Ranked variants of an antibody Fv against a DUF6431 domain-containing protein

The target was a DUF6431 domain-containing protein from Eubacteriales: MIVSNKYTKIERNGMYYIIPSSAPECPHCGGAMTVRDSKRRKLILSDGTVQMFVLRRYKCKICGRIHLHLPDIMLPHKHYAREAIIETVRGERNCSAEQSTIYRWNREKMQLECQVLQMEKEAEKESRTEGEPGCRCAGN

Starting Fv, numbered sequentially along its heavy (H:) and light (L:) chains: VH: QITLKESGPTLVKPTQTLTLTCTFSGFSLNTAGVSLSWIRQPPGKALEWLALISVKDEKYNNPSLKSRLTVTKDTSKNQVVLTMTNMDPVDTATYYCARDDGVTNESYWGQGTLVTVSS VL: DIQMTQSPSSLSTSVGDRVTITCRASQGDDNNLAWYQQKPGKAPKLLIYEASNLQSGVASRFSGSGSGTDFTFTISSLQPEDVATYFCQQLLGWVLTFGQGTKLEIK

Here is the predicted structure of the unmutated complex.
Amino acid sequence: MIVSNKYTKIERNGMYYIIPSSAPECPHCGGAMTVRDSKRRKLILSDGTVQMFVLRRYKCKICGRIHLHLPDIMLPHKHYAREAIIETVRGERNCSAEQSTIYRWNREKMQLECQVLQMEKEAEKESRTEGEPGCRCAGN
Amino acid sequence: QITLKESGPTLVKPTQTLTLTCTFSGFSLNTAGVSLSWIRQPPGKALEWLALISVKDEKYNNPSLKSRLTVTKDTSKNQVVLTMTNMDPVDTATYYCARDDGVTNESYWGQGTLVTVSS
Amino acid sequence: DIQMTQSPSSLSTSVGDRVTITCRASQGDDNNLAWYQQKPGKAPKLLIYEASNLQSGVASRFSGSGSGTDFTFTISSLQPEDVATYFCQQLLGWVLTFGQGTKLEIK
């Protein structure tokens, strides 16, 4: 799975297409990749609005591994928008998600915030941003 | 300008270990999409892939030969080294190193070096 | 176990003729197939990449087609300088596999 903020979002026929600025390099071996296919993925906003996204899967020309390109508004394995989840666990916004879901996010709060910092750090590699504190994720 | 040149012994005795060096210039093995491969060709026969090293130092050996092959990189010298153990007369071949770029789809080969395995 | 079966193994034809060489992969659905030209004593030269794309600087009489497991290389009008051995090559996963080669001669 490849997470990035370098893409164009295009609305077409009630769906949002995520078009990366350039084909990403393979996160496993660094090989060039080609578009394999597309997958639909829903995104649920904090107010419960559902948006449908069309995301690319890439296949590495060298190792053959397949990777989903995920826009930075999403989190791996989560259907709610990144901002909806993060603002909820920070107490900054009410979310329409079920209370059991919000409870689970709150138990995962440190892991979720660490994941967002890692995603932001990865985006910084090409556009220097002044020194943010390092994140130390559990289990590393 | 991209160049690659294979160097090493041209005559090896059976059971000895072969060490070949690919010296390259005009590119970096740290560029996304770039890889360097070792390929051999026995006289009058088909090309056989031996090994590949990628940008992130992932190494892939031909499964039929994998226990005999070691590939290492020396970035300070712009070199990739192939080591092949337990040489046999059937390993007599011209050995090539090649650089491929999956982004530009360019392919550059060295001139090759003939390695003969005999007593 | 991946194998490339290339045919014919040799071909003798006349200048100006159309030449067709085929490769069949034992496993595939990737169009990451290349065609190489090799002249005696020289390293292979890439002509066609990704089944059908002509490499920069390569004459337009060369072309490639096919997908999945069956691929075709064509010289539309054979020239004297095209005498060589031609190889297909597939990259499937991290495994590179070469065809046995087709030796092309002029009558």
């Amino acid at each position: 799975m490849i997470v990035s903020n370098k893409y164009t979002k295009i609305e077409r026929n009630g769906m949002y297409y995520i078009i990366p600025s350039s084909a990403p390099e393979c996160p496993h071996c660094g090989g060039a990749m080609t578009v394999r296919d597309s997958k639909r993925r829903k995104l649920i906003l904090s107010d419960g609005t559902v948006q449908m996204f069309v995301l690319r899967r890439y296949k590495c020309k060298i190792c053959g591994r397949i990777h989903l390109h995920l826009p930075d508004i999403m989190l791996p394995h989560k259907h709610y928008a990144r901002e909806a989840i993060i603002e909820t666990v920070r107490g900054e916004r009410n979310c329409s998600a079920e209370q059991s879901t919000i409870y689970r996010w709150n138990r995962e709060k440190m892991q979720l915030e660490c994941q967002v910092l890692q995603m932001e750090k990865e985006a910084e590699k090409e556009s220097r941003t002044e020194g943010e504190p390092g994140c130390r994720c559990a289990g590393n | 300008q991209i160049t690659l040149k294979e160097s090493g012994p041209t005559l090896v005795k059976p059971t000895q270990t072969l060490t070949l060096t690919c010296t390259f210039s005009g590119f970096s093995l740290n560029t996304a999409g770039v890889s360097l491969s070792w390929i051999r060709q026995p006289p009058g026969k088909a090309l056989e892939w031996l090994a590949l090293i990628s940008v992130k130092d992932e190494k892939y050996n031909n499964p039929s030969l994998k226990s005999r092959l070691t590939v290492t990189k020396d970035t300070s010298k712009n070199q990739v080294v192939l080591t092949m153990t337990n040489m046999d007369p059937v390993d007599t071949a011209t050995y090539y190193c090649a650089r491929d770029d999956g982004v530009t789809n360019e392919s550059y080969w060295g001139q090759g070096t003939l390695v003969t395995v005999s007593s | 176990d991946i194998q490339m079966t290339q045919s014919p193994s040799s071909l003798s034809t006349s200048v100006g003729d159309r030449v067709t060489i085929t490769c069949r992969a034992s496993q595939g659905d990737d169009n990451n197939l290349a065609w190489y030209q090799q002249k005696p004593g020289k390293a292979p030269k890439l002509l066609i990449y990704e089944a059908s794309n002509l490499q920069s600087g390569v004459a337009s009489r060369f072309s490639g087609s096919g997908s999945g497991t069956d691929f075709t290389f064509t010289i539309s009008s054979l020239q004297p300088e095209d005498v060589a051995t031609y190889f297909c090559q597939q990259l499937l996963g991290w495994v590179l596999t070469f065809g046995q080669g087709t030796k092309l001669e002029i009558k």

All structures and outcomes were computational predictions, and none was confirmed by experiment.

Trial 1 made the swap H:Lys56Leu in CDR-H2 of the starting design, which had no reliable pose from which to read contacts. The variant scored below the start, which remained the current lead. Its placement was also uncertain, leaving the decline unexplained.

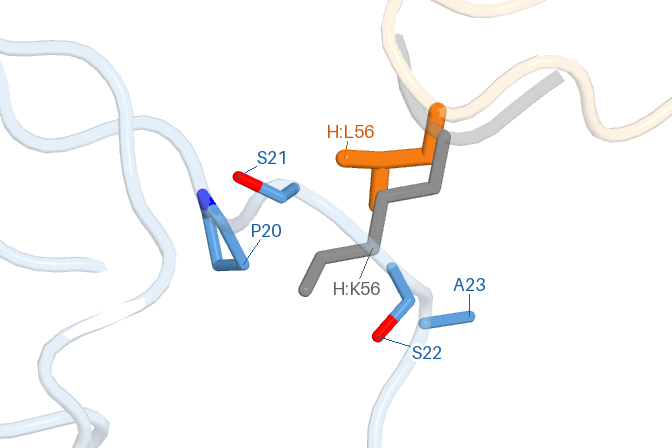
H:Lys56Leu near target Pro20 to Ala23, with the old binder overlaid on the new pose, the old side chain gray, the new one orange and target residues blue. The close-ups each come from a single predicted structure, whose polar contacts are dashed; the discussion ignores those that don't recur across predictions.

Trial 2 tested H:Gly33Lys in CDR-H1, where the glycine's partners were likewise unknown. Predicted binding was reduced. No dependable pose emerged to show why.

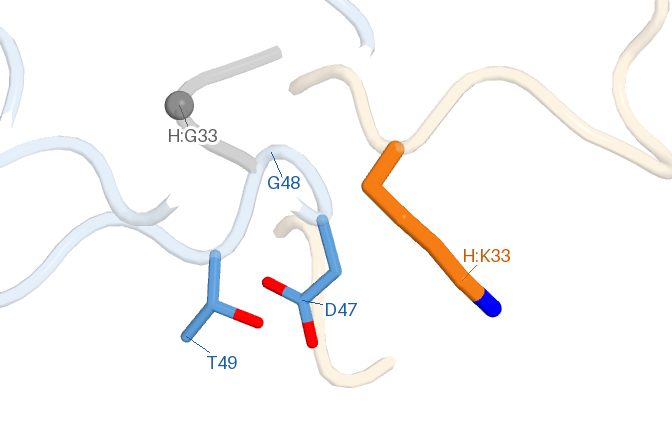
H:Gly33Lys near target Asp47, Gly48 and Thr49, with the old binder overlaid on the new pose.

Trial 3, H:Lys56Tyr/L:Asp29Ser, replaced charged residues in CDR-H2 and CDR-L1, neither with assignable contacts. The variant was predicted to bind more weakly. Its pose stayed unresolved, and the effects of the swaps could not be separated.

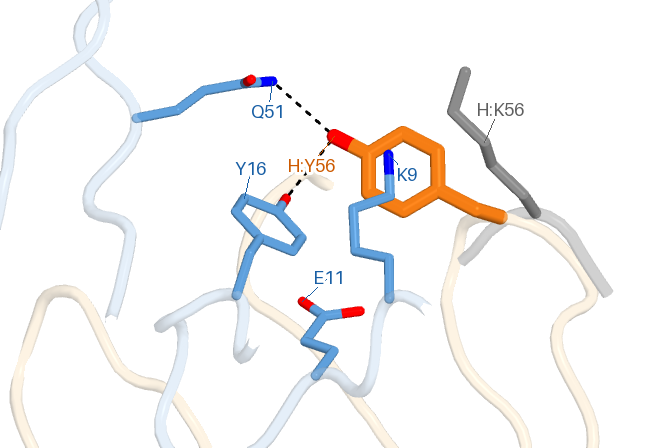
H:Lys56Tyr near target Lys9, Glu11, Tyr16 and Gln51, with the old binder overlaid on the new pose.

Trial 4 introduced H:Gly102Gln in CDR-H3, again without known contacts. It scored below the current lead. The model could not place this variant reliably either.

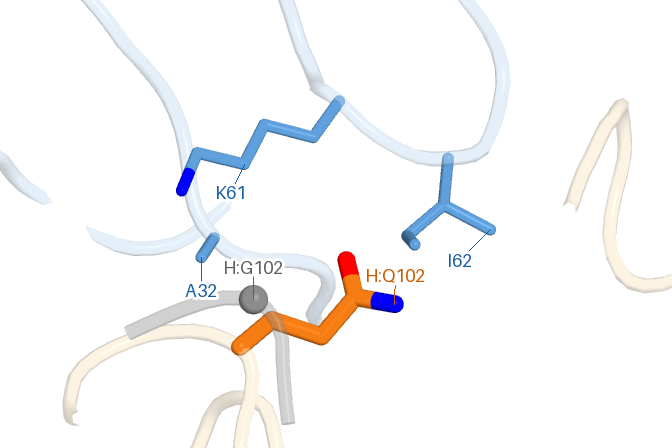
H:Gly102Gln with target Ala32, Lys61 and Ile62.

Trial 5, H:Glu58Ile, replaced an acidic CDR-H2 residue whose partners were undefined. Predicted binding was improved, and the variant became the current lead. A credible pose now appeared, with H:Ile58 resting against His28 and Cys29 in a target loop. That patch probably suited a compact hydrophobic group better than a carboxylate, which is costly to remove from water.

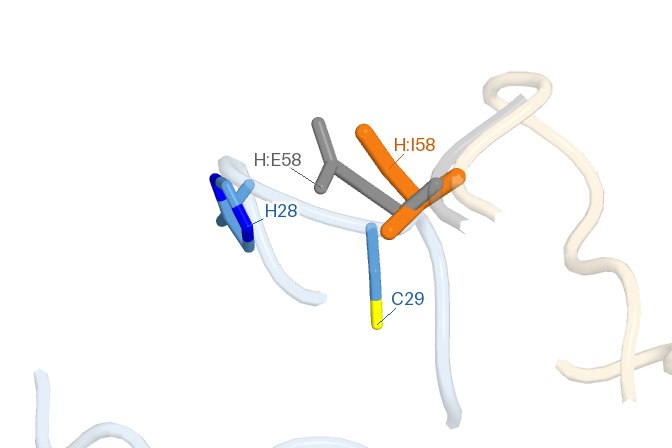
H:Glu58Ile with target His28 and Cys29.

Trial 6 made the swap L:Trp94Gly in CDR-L3, where the tryptophan shared a main-chain hydrogen bond with target Ile62. The variant was predicted to bind far more tightly and was carried forward. Glycine kept that bond, and L:Leu91 now packed against target Ile62, although H:Val55 lost its packing with target Gly30. Removing the side chain likely gave CDR-L3 the room or flexibility to settle around the target isoleucine.

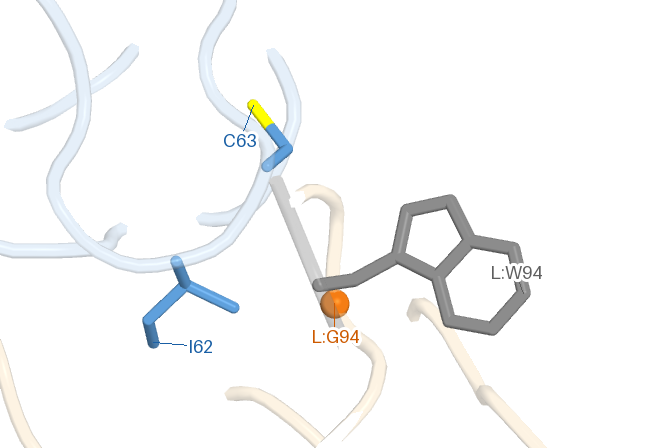
L:Trp94Gly with target Ile62 and Cys63.

Trial 7, L:Asp30Glu, lengthened a CDR-L1 residue that lay against target Lys59 and formed a salt bridge with it. Predicted binding was essentially unchanged, and aspartate was retained. Glutamate preserved those contacts and added a salt bridge to target Arg36. Either acid apparently suited these basic strand residues, with the extra pairing perhaps offset by the cost of ordering a longer side chain.

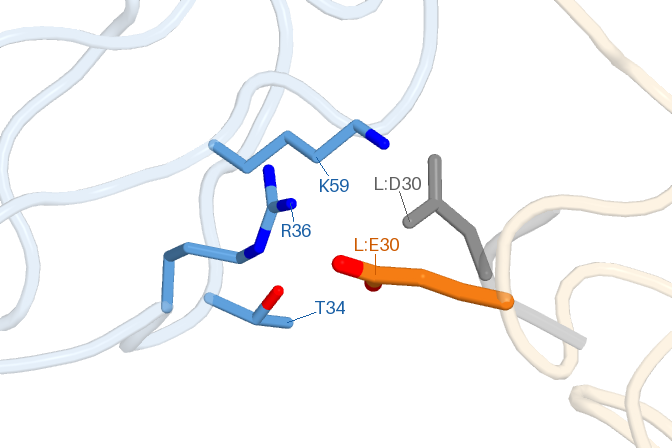
L:Asp30Glu with target Thr34, Arg36 and Lys59.

Trial 8 tested H:Tyr60Ser in CDR-H2, where the tyrosine only grazed target His28, Ile62 and Cys63. The variant scored far below the current lead. Serine made no persistent contact with the target. The loss of such light contacts hardly explained the drop, though the ring may have supported the neighbouring binder loops.

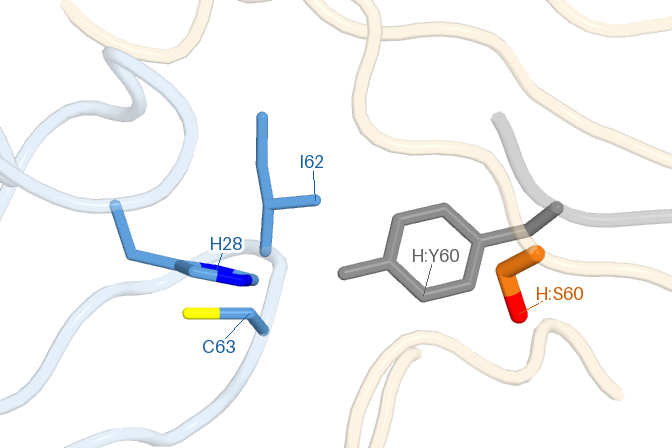
H:Tyr60Ser with target His28, Ile62 and Cys63.

Trial 9, H:Ile58Phe, enlarged the residue lying against target His28 and Cys29. The swap was predicted to diminish binding. Phenylalanine kept both partners, but target Cys29 lost its packing with H:Ser54 and its main-chain hydrogen bond with H:Lys56. L:Asp30 also stopped packing against target Lys59, while H:Val55 regained target Gly30. The larger ring plausibly shifted the binder from its closer fit.

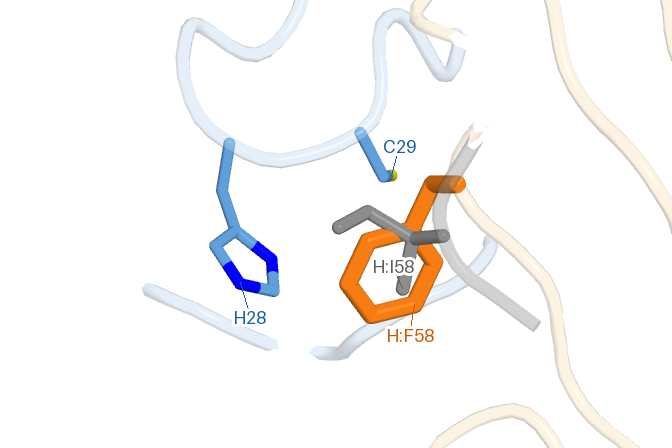
H:Ile58Phe with target His28 and Cys29.

Trial 10 introduced H:Lys56Gln. The lysine formed a salt bridge with target Glu25, lay along target Pro27 to Gly30 and shared a main-chain hydrogen bond with target Cys29. Predicted binding was reduced. Glutamine kept that bond and the packing against target His28 and Cys29 but lost the rest. A neutral, polar amide may have replaced neither the charge nor the long hydrocarbon stem of lysine.

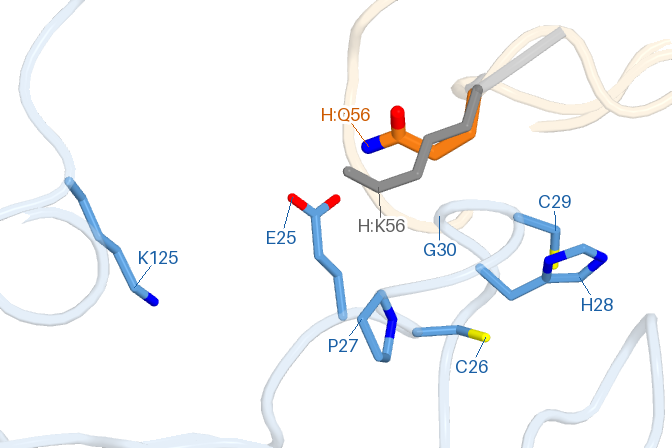
H:Lys56Gln with target Glu25 to Gly30.

Trial 11, L:Gly94Val, added a branched side chain where the binder backbone bonded to that of target Ile62. The variant was predicted to bind far more weakly. It no longer had a trustworthy pose. Valine may have crowded the site or disfavoured a loop shape available to glycine.

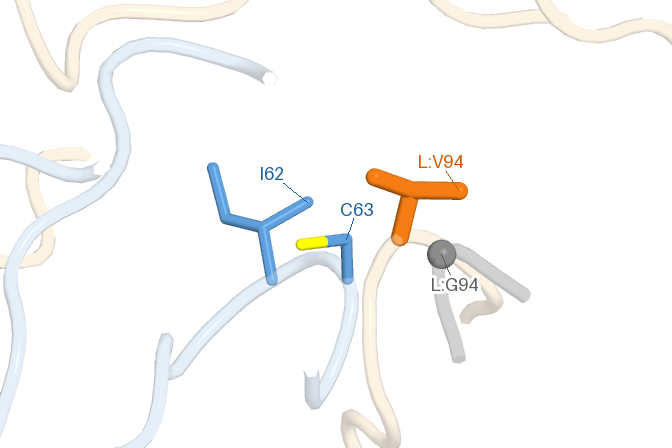
L:Gly94Val with target Ile62 and Cys63, the variant overlaid on the earlier design's pose.

Trial 12 repeated H:Lys56Leu, now in the current lead, where the lysine paired with target Glu25 and ran along target Pro27 to Gly30. Predicted binding was about the same, and lysine stayed. Leucine lost target Glu25 and Pro27 but kept the main-chain bond and the packing from target His28 to Gly30, and H:Val55 also packed against that glycine. Nonpolar contact seemingly compensated for the salt bridge here, although the same swap had scored below the start in trial 1.

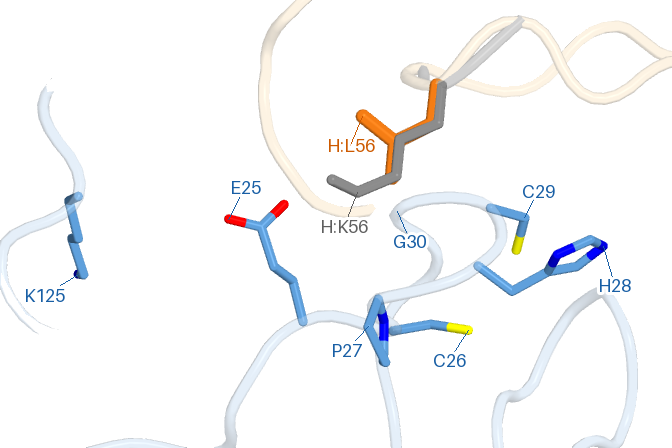
H:Lys56Leu with target Glu25 to Gly30.

Trial 13 tested L:Gly93Asn at a CDR-L3 glycine that brushed target Ile62 and Cys63. The variant scored roughly level with the current lead and was not adopted. Asparagine made only glancing contact with those residues and target Gly64, suggesting a tolerant position at the edge of the interface.

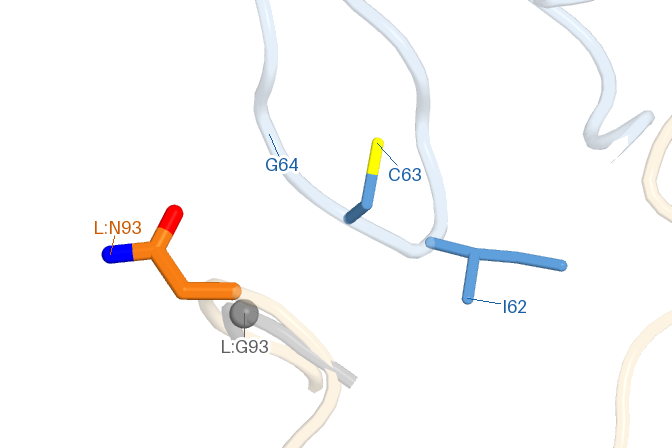
L:Gly93Asn with target Ile62, Cys63 and Gly64.

Trial 14 combined H:Val55Ser/L:Leu91Ile. The CDR-H2 valine skimmed target Cys29 and Gly30, and the CDR-L3 leucine packed against target Ile62. Together the swaps were predicted to boost binding, and both entered the current lead. H:Ser55 hydrogen-bonded to the backbone of target Gly30, while L:Ile91 maintained the packing. A small hydroxyl group may have suited the exposed target backbone, but neither swap was tested alone.

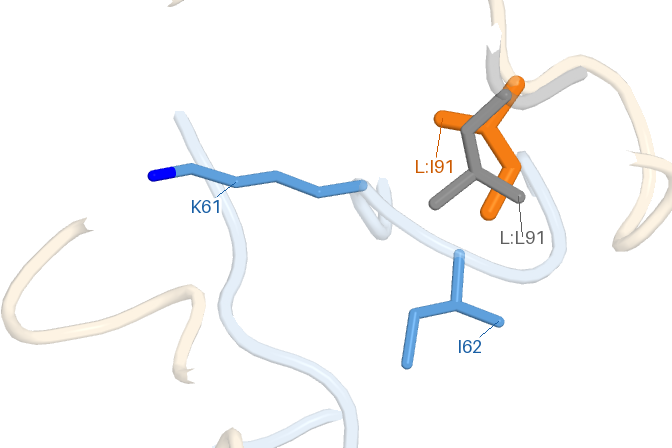
L:Leu91Ile with target Lys61 and Ile62.

Trial 15, L:Gly94Leu, replaced the glycine bonded through its backbone to target Ile62. Predicted binding was sharply reduced. Leucine preserved the bond and packed against target Ile62 and Cys63, but L:Ile91 lost its own packing. As with tryptophan, a side chain at L:94 appeared to keep L:91 from seating against the target.

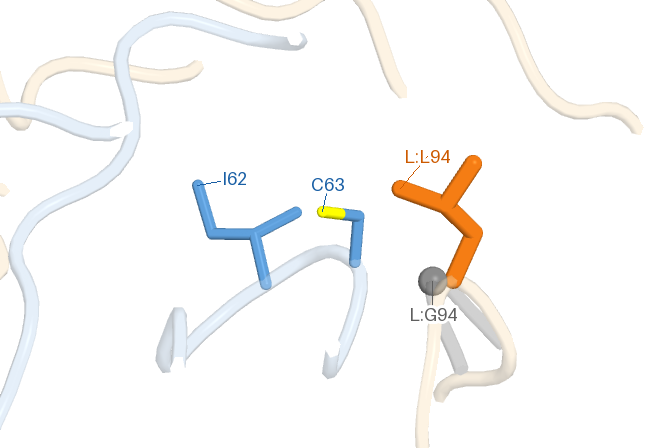
L:Gly94Leu with target Ile62 and Cys63.

Trial 16, H:Ile58Phe/L:Ile91Trp, replaced the isoleucine against target His28 and Cys29 and the one against target Ile62. The pair scored far below the current lead. Both aromatic residues retained the packing, and L:Trp91 added hydrogen bonding to the backbone of target Lys61 and Ile62. H:Lys56 exchanged its packing with target Pro27 for a hydrogen bond to that residue's backbone. Excess bulk probably outweighed the new bonds. H:Ile58Phe alone had reduced predicted binding in trial 9, but the tryptophan's share was not isolated.

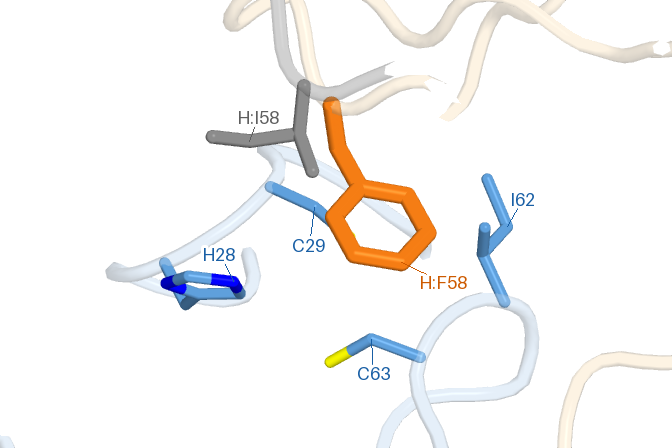
H:Ile58Phe with target His28, Cys29, Ile62 and Cys63.

Trial 17 made the swaps H:Gly33Arg/H:Val103Thr. The CDR-H1 glycine shared a main-chain hydrogen bond with target Gly30, and the CDR-H3 valine lightly touched target Ala32. The variant was predicted to bind more weakly. Arginine kept the bond, added one to the backbone of target Ala23 and lay against target Glu25, Gly31 and Ala32. Threonine had no lasting contact, and the H:Gly102 backbone lost its hydrogen bond to target Lys61. Either swap could have disturbed CDR-H3.

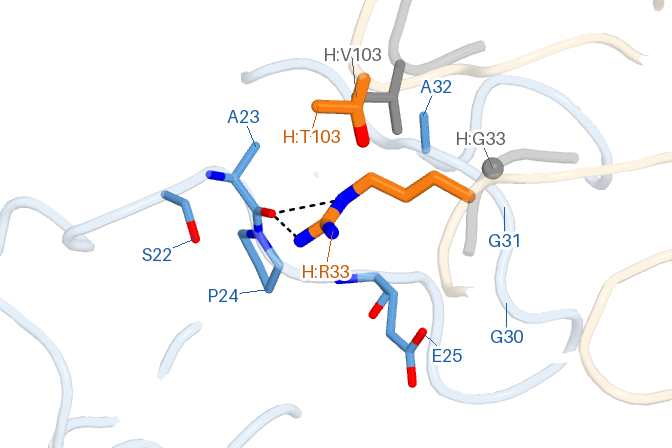
H:Gly33Arg/H:Val103Thr with target Ala23, Glu25 and Gly30 to Ala32.

The best design overall was that of trial 14, carrying H:Val55Ser/H:Glu58Ile/L:Leu91Ile/L:Trp94Gly. It scored far above the start, and its interface was predicted with moderate confidence.

Its sequence was: VH: QITLKESGPTLVKPTQTLTLTCTFSGFSLNTAGVSLSWIRQPPGKALEWLALISSKDIKYNNPSLKSRLTVTKDTSKNQVVLTMTNMDPVDTATYYCARDDGVTNESYWGQGTLVTVSS VL: DIQMTQSPSSLSTSVGDRVTITCRASQGDDNNLAWYQQKPGKAPKLLIYEASNLQSGVASRFSGSGSGTDFTFTISSLQPEDVATYFCQQILGGVLTFGQGTKLEIK

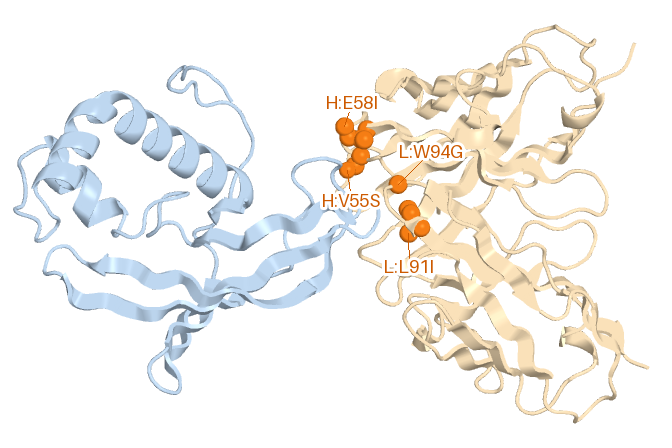
The whole final complex, with the target pale blue, the binder pale orange and side chains that differ from the start as orange spheres.

Overall, the predictions favoured a binder that closely followed the backbone of two target loops. At target Glu25 to Gly30, they preferred isoleucine at H:58 to an acid or an aromatic ring, and lysine or leucine at H:56 to glutamine. The small residues H:Gly33, H:Ser54 and H:Ser55 supplied hydrogen bonds to that loop's backbone. Around target Ile62, they favoured glycine at L:94, with aliphatic packing from L:Ile91 and H:Leu52. Acidic residues met the target's basic side chains in the final model: L:Asp29 paired with Lys59, L:Asp30 with Arg36 and L:Glu50 with Lys61, which also formed hydrogen bonds with H:Gly102, H:Asn105 and L:Asn32. The predictions weighed most heavily against a bulky or branched side chain at L:94, trimming H:Tyr60 to serine, and aromatic residues at H:58 and L:91 together, even where the larger groups added contacts.